Designing a minibinder against an Actinomycetota DUF952 protein

The target was a DUF952 domain-containing protein from an Actinomycetota bacterium: MVEHGSDTILHCFTPEEWAQAEATGVISPPSLEAEGFVHCSTDAQIDGVLERFYADVDEVVVGEVDLHRLTYLAPDSEVRWEAPAHPDGSPNTTAEADQRFPHVYGPIPLAAVTTTRVR

The starting design was a helical minibinder of 67 residues: SSPEMEMRKRMYAIGFEFLRERGIELSEKEAPDLIDASVEKLKENNMEPTKENLEKFMEELLKEMLQ

Computed backbone of the complex, before any changes:
Amino acid sequence: MVEHGSDTILHCFTPEEWAQAEATGVISPPSLEAEGFVHCSTDAQIDGVLERFYADVDEVVVGEVDLHRLTYLAPDSEVRWEAPAHPDGSPNTTAEADQRFPHVYGPIPLAAVTTTRVR
Amino acid sequence: SSPEMEMRKRMYAIGFEFLRERGIELSEKEAPDLIDASVEKLKENNMEPTKENLEKFMEELLKEMLQ
């Protein structure tokens, strides 16, 4: 079990996605419509996410989402800790099935993001 | 739900109501930022996270923010 400080999860934005979030006040990326949830990660997972999914993006914005704020501001945007989903529906390996990623089932208010960093 | 999570929920409920009752308008991010900073003041001073204590620090910090 992860110790204290696990009340923060991370969301990666392309510059375009970040600009949209700033303009609308809400994190509502394509995955929310296409998959039903917003992809997030922990501090331990973020480097792997950046390497696998954002290698070609020059300036990724990494936003820290405060789960205390999220739960209060958007109680319907449930956080579920789930094994990775493959786009083709193939099953997870044993190692993948042991890893849980935070998926947020609903839009995330930008007010729940406390800190951003460019990576 | 952890004890920290439940405490933070209570503080947000108290803090947003405090602002609403007094007609204080802050941006969507400024309001929770103020409440969080007030909770940090409580922790720094080893004070109980009560309505009275939260509101006291919110008043103090608002004074500094708004002029």

The site centred on a helical stretch of the target comprising L67, H68, R69, T71, Y72 and L73, bordered by D7, D66, A111, V113 and T114. Binder helix 1 lay against it through M5, R8, K9, Y12 and F16, while helix 2 gathered K29, P32, D33 and D36 around target R69.

All structures and binding effects were computed rather than measured. Each variant was made from the template, meaning the best design up to that point, and replacements always refer to the binder.

1. E4D with D36G greatly reduced predicted binding. In the template, E4 on helix 1 only grazed target D7 and H68, whereas D36 on helix 2 formed a salt bridge with target R69, close to the like-charged D66. The variant could not be placed reliably. Losing the bridge and putting flexible glycine in a helix were plausible causes, though neither replacement was tested alone.

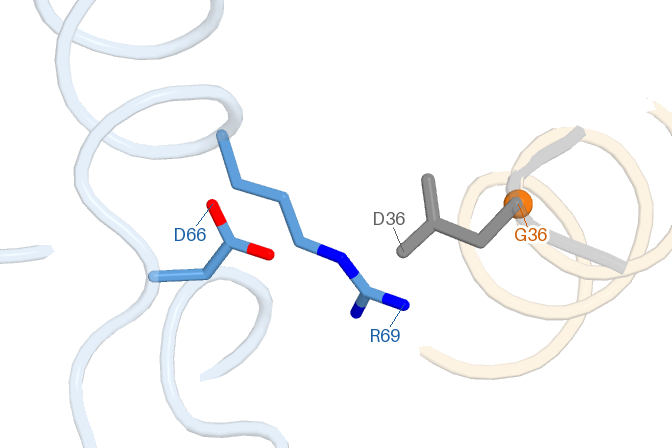
D36G laid onto the template's pose, with the old side chain in gray, the new residue in orange, and target D66 and R69 in blue. In every panel, a dashed line is a polar contact in that particular model; some don't hold up in repeat predictions, and the text doesn't count them.

2. Pairing Y12T with K29R also reduced predicted binding sharply. Binder Y12 had rested against target H68, R69 and Y72, a span that threonine is probably too short to cover. K29R preserved a positive charge near target R69. No dependable complex emerged to separate the two effects.

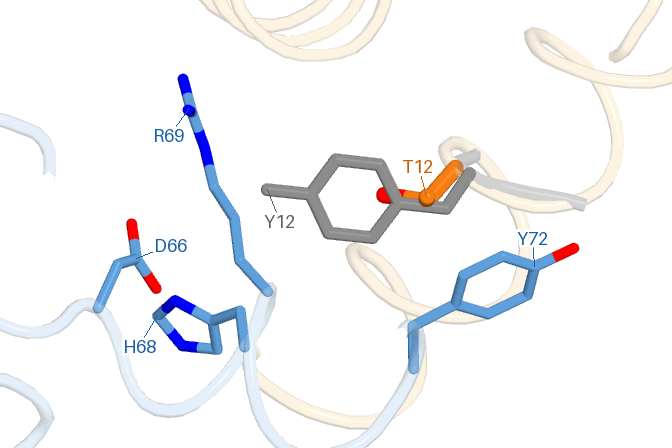
Y12T superimposed on the template's pose, with target D66, H68, R69 and Y72.

3. With K29M and D33E, predicted binding was much reduced, and the binding mode became uncertain. Methionine removed the like charge beside target R69, while glutamate lengthened the acid that had formed a salt bridge with it. That bridge may have required aspartate's shorter reach, but the methionine could also have been responsible.

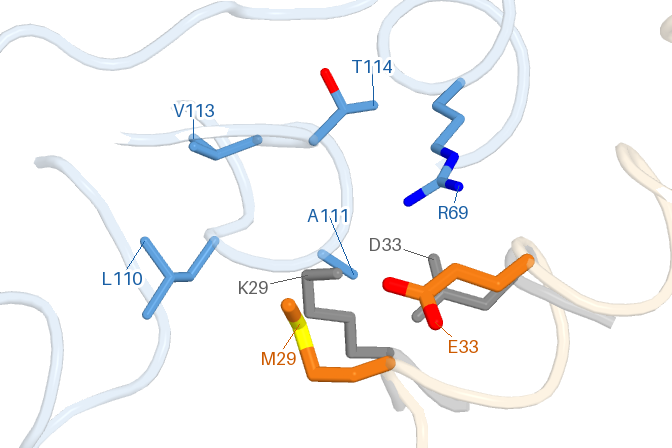
K29M and D33E near target R69, A111 and T114.

4. M5I alone reduced predicted binding, though less severely. The methionine, early in helix 1, had lain against target L67, H68 and T71. Isoleucine is also hydrophobic, but it branches near the backbone and perhaps could not reach across this patch. Its own contacts could not be modelled with confidence.

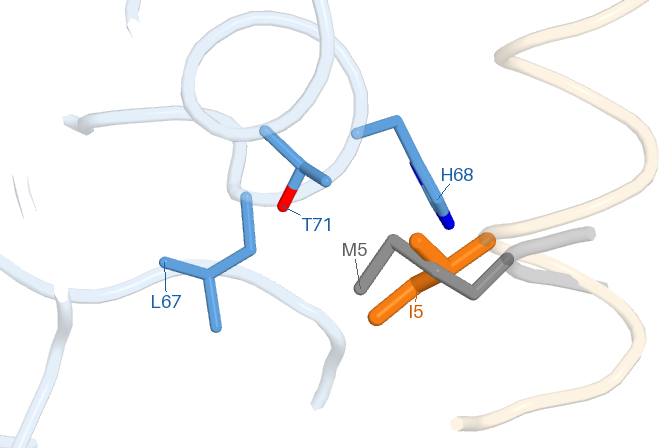
M5I beside target L67, H68 and T71.

5. The combination of Y12F and K29E strongly reduced predicted binding and left no trustworthy pose. Phenylalanine kept the ring that had met target H68, R69 and Y72, and glutamate offered a charge complementary to R69, so the template's contacts did not explain the loss. Either the tyrosine hydroxyl or the lysine may have mattered.

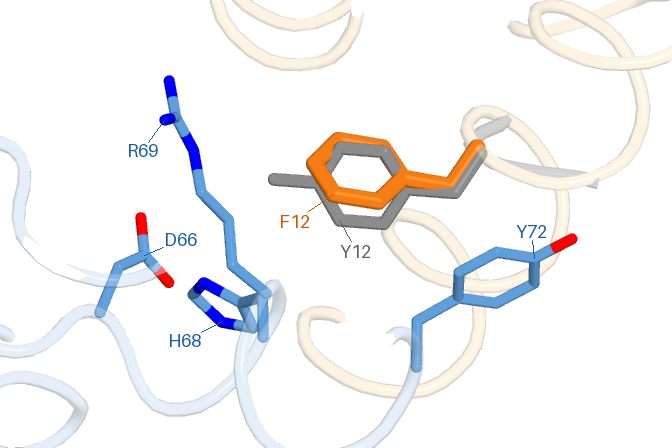
Y12F overlaid on the template's pose, among target D66, H68, R69 and Y72.

6. D36V by itself brought a large reduction in predicted binding. Valine removed the negative charge near target D66, but also the means to pair with target R69, and the binder found no convincing placement. The salt bridge was apparently worth more than any repulsion cost, although valine's poor fit to helices may have contributed.

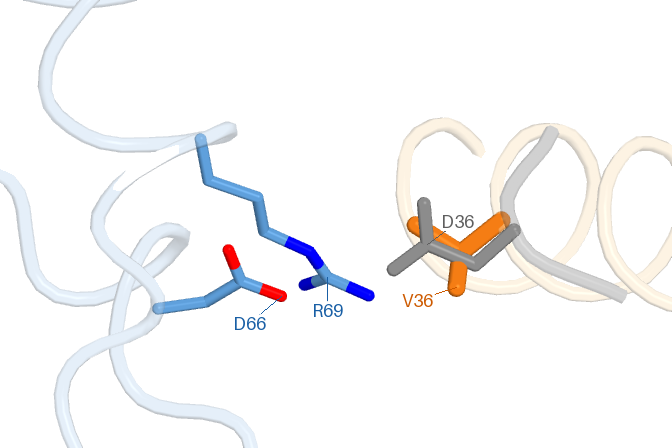
D36V set onto the template's pose, facing target D66 and R69.

7. After Y12I and D33T, predicted binding was greatly reduced. The variant gave up both the ring against target H68, R69 and Y72 and an acid paired with R69. Its position was unresolved, perhaps because both helices had lost part of their hold on the same arginine.

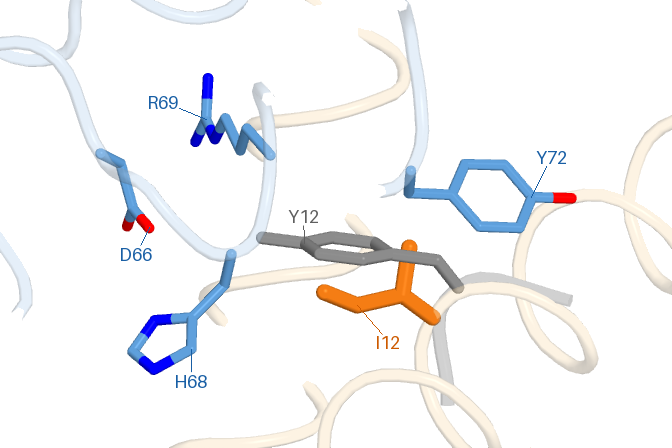
Y12I placed on the template's pose, with target D66, H68, R69 and Y72.

8. R8N together with K9S reduced predicted binding by a wide margin. Binder R8 had made a salt bridge to target D66 and had both packed against and hydrogen-bonded to H68, while binder K9 leaned on target T71. Two short, neutral side chains probably could not cover that surface, though no reliable model showed this directly.

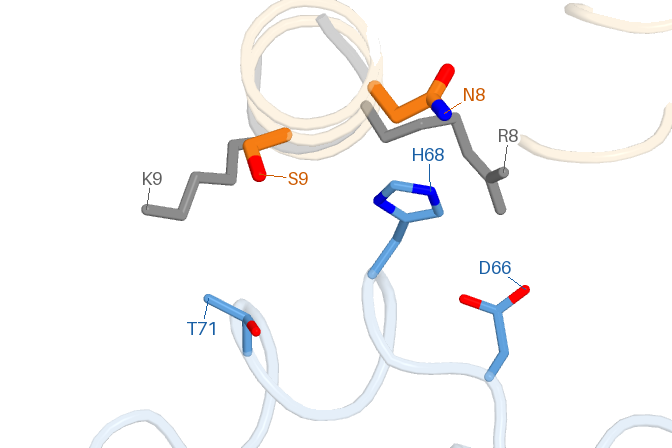
R8N and K9S opposite target D66, H68 and T71.

9. The single replacement Y12D severely reduced predicted binding. A small carboxylate, costly to bury, took the place of the broad ring that had contacted target H68, R69 and Y72, and no clear binding mode remained. Even beside an arginine, negative charge seemed no substitute for that packing.

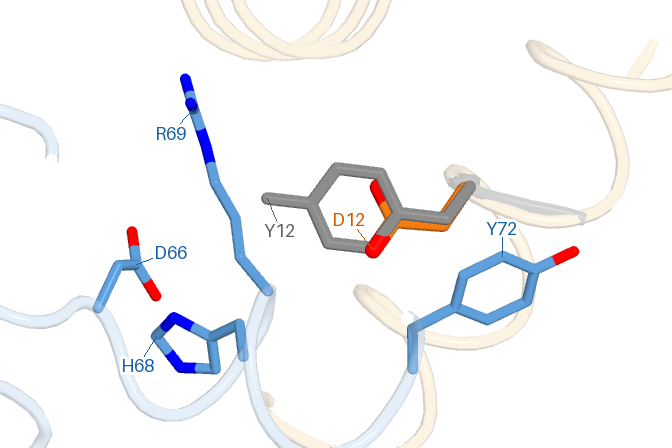
Y12D mapped onto the template's pose, near target D66, H68, R69 and Y72.

10. When Y12I was combined with D33E, predicted binding was again much reduced. The aromatic side chain facing target H68, R69 and Y72 was gone, and the acid paired with R69 was longer. Keeping that charge was not enough to give a credible complex, and the starting design remained the template.

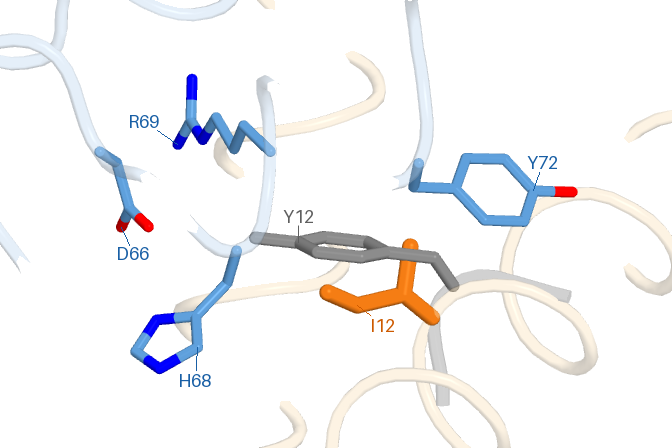
Y12I laid over the template's pose, beside target D66, H68, R69 and Y72.

11. M5F with R8Y improved predicted binding. F5 retained the contacts with target L67, H68 and T71 and also reached D7. Y8 still lay against target H68 but gave up arginine's hydrogen bond and its salt bridge to D66, while binder E4 came near the like charge of target D7. Broader aromatic packing plausibly outweighed these costs, though neither ring could be credited separately. Both replacements entered the template.

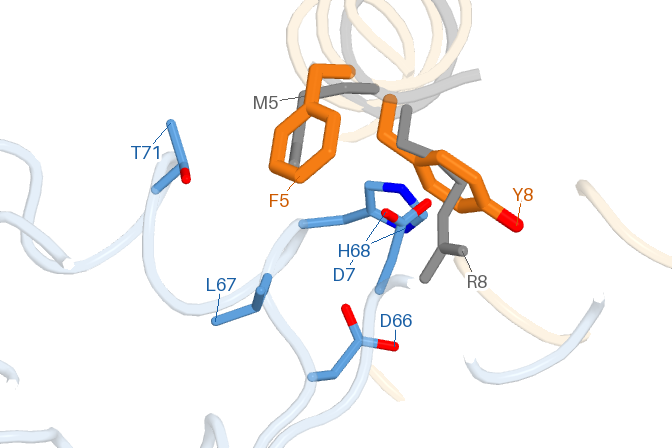
M5F and R8Y with target D7, D66, L67, H68 and T71.

12. Adding A13E and F57Y improved predicted binding further, and both were carried forward. Alanine on helix 1 had scarcely reached target Y72, whereas the longer glutamate packed against it. Position 57 on helix 3 made no persistent target contact before or after. The new packing was the visible explanation, but an effect of Y57 on the binder's fold could not be excluded.

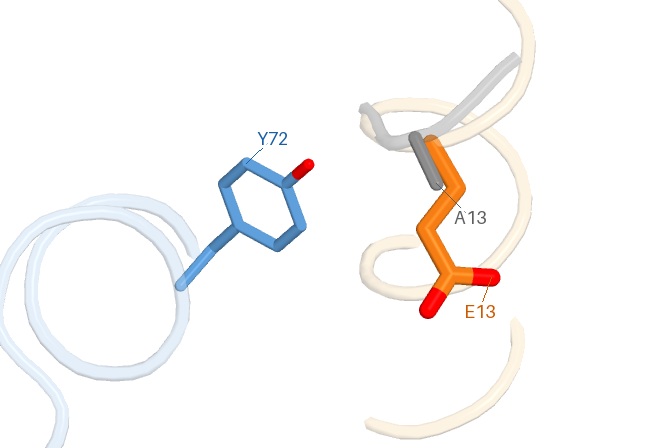
A13E next to target Y72.

13. F5K and E44N together reduced predicted binding substantially. Where phenylalanine had covered target D7, L67, H68 and T71, lysine merely brushed H68. Position 44 on helix 2 had no lasting contact with the target in either form, which made the lost ring the likelier cause.

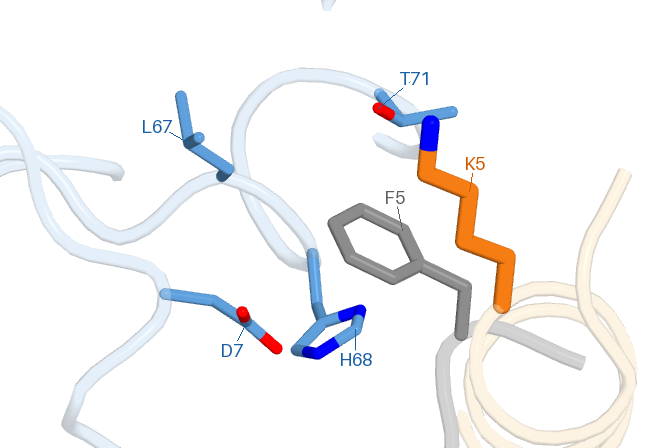
F5K against target D7, L67, H68 and T71.

14. With Y12E alone, predicted binding was greatly reduced, and the complex was no longer well defined. Glutamate reaches farther than the aspartate tried earlier, yet it too appeared unable to replace the flat surface that tyrosine presented to target H68, R69 and Y72.

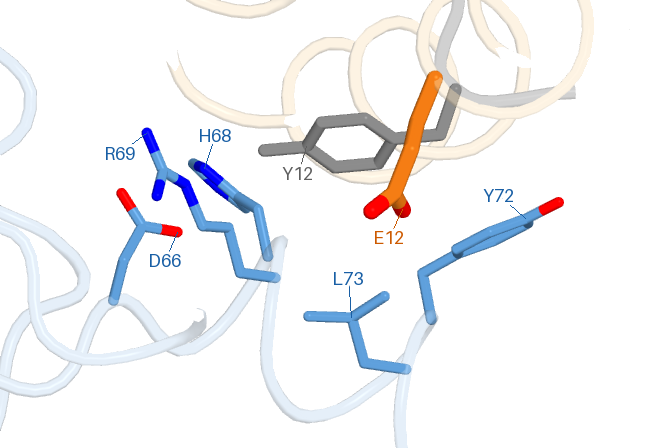
Y12E superimposed on the template's pose, with target H68, R69, Y72 and L73.

15. K9D plus D36Q produced a steep reduction in predicted binding. In this template K9 only skimmed target Y72, as did its replacement. Q36 exchanged the salt bridge for hydrogen bonds to target D66 and R69. Elsewhere, binder Y12 lost target H68, binder E13 lost target Y72, and the backbone of binder P32 lost a hydrogen bond to target R69. These changes suggested a shifted interface for which the new hydrogen bonds did not compensate.

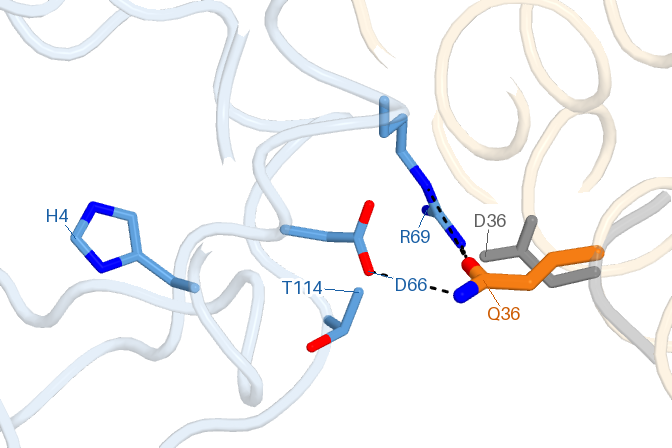
D36Q among target H4, D66, R69 and T114.

16. D36T on its own reduced predicted binding heavily, leaving the binder's placement in doubt. Threonine can form hydrogen bonds, but it cannot reproduce aspartate's salt bridge with target R69. As with glycine, valine and glutamine, the result was consistent with a need for negative charge here.

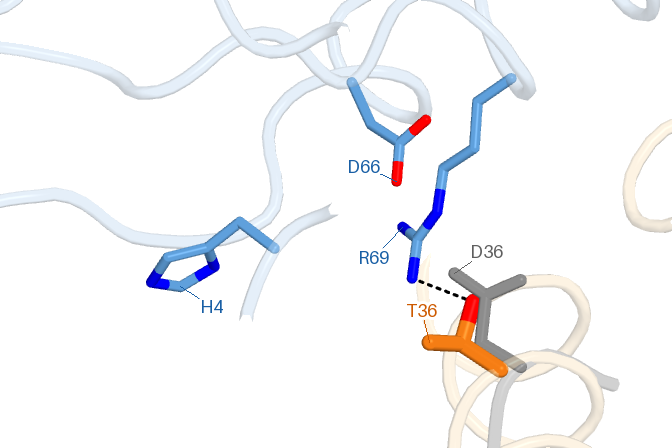
D36T near target H4, D66 and R69.

17. For F5K with Y8S, predicted binding was sharply reduced. Lysine again abandoned the patch formed by target D7, L67, H68 and T71, keeping only a glancing contact with H68. Binder S8 still packed against that histidine, but binder E4 no longer did. Both lysine variants thus pointed to the value of F5, although neither isolated it.

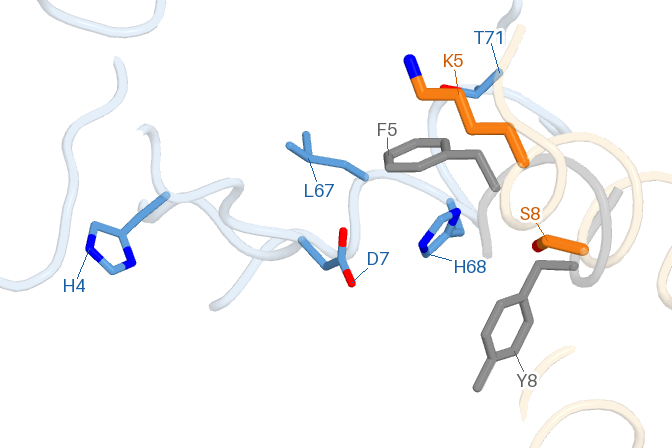
F5K and Y8S with target D7, L67, H68 and T71.

18. P32L improved predicted binding and was kept. On helix 2, leucine preserved proline's packing and backbone hydrogen bond with target R69 and extended to target L73 and A111. Binder E28 also gained contact with those two residues, while binder F16 lost L73. Fuller coverage of this hydrophobic patch was the likely benefit, perhaps helped by removing a proline from a helix.

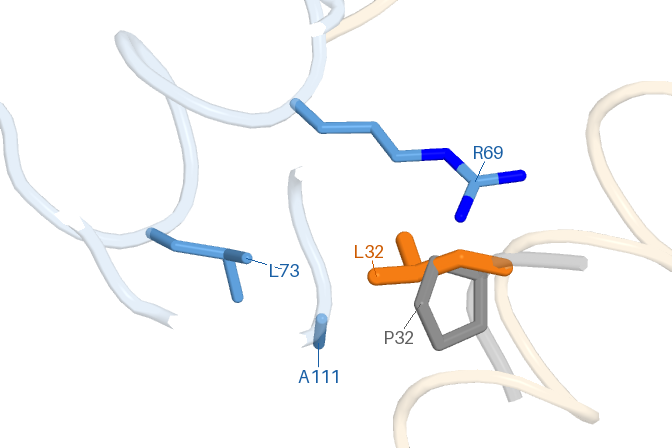
P32L beside target R69, L73 and A111.

The best design carried M5F, R8Y, A13E, P32L and F57Y, with a confidently modelled interface and predicted binding greatly improved over the start: SSPEFEMYKRMYEIGFEFLRERGIELSEKEALDLIDASVEKLKENNMEPTKENLEKYMEELLKEMLQ

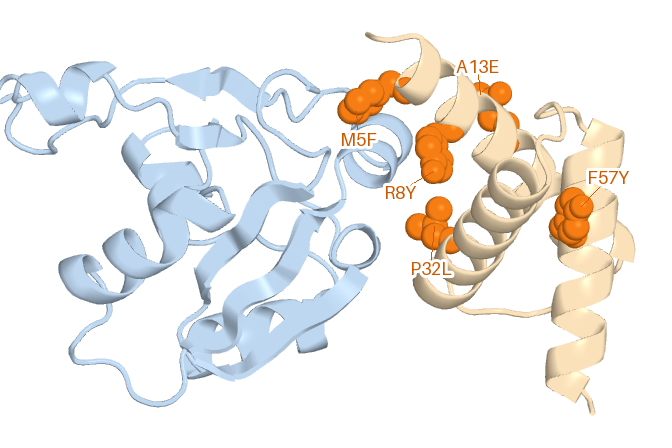
The whole final complex, with the target in pale blue, the binder in pale orange and side chains that differ from the start as orange spheres.

On binder helix 1, the predictions favored aromatic side chains around target H68: F5 across the patch with D7, L67 and T71, Y8 on the histidine itself, and Y12 extending to R69 and Y72. F5 and Y8 were favored as a pair, and every variant lacking Y12 fared far worse. Support for E13 was weaker, since it arrived with Y57 and its contact with target Y72 was not evident in the final model.

On helix 2, the predictions favored leucine at position 32 to reach target L73 and A111, and aspartates at 33 and 36 to pair with target R69, with the more direct evidence for D36. They argued against neutralizing position 36 despite nearby target D66, against acids at 12, and against isoleucine or, less directly, lysine at 5. Overall, they favored broad aromatic and hydrophobic packing that left the salt bridges to target R69 intact.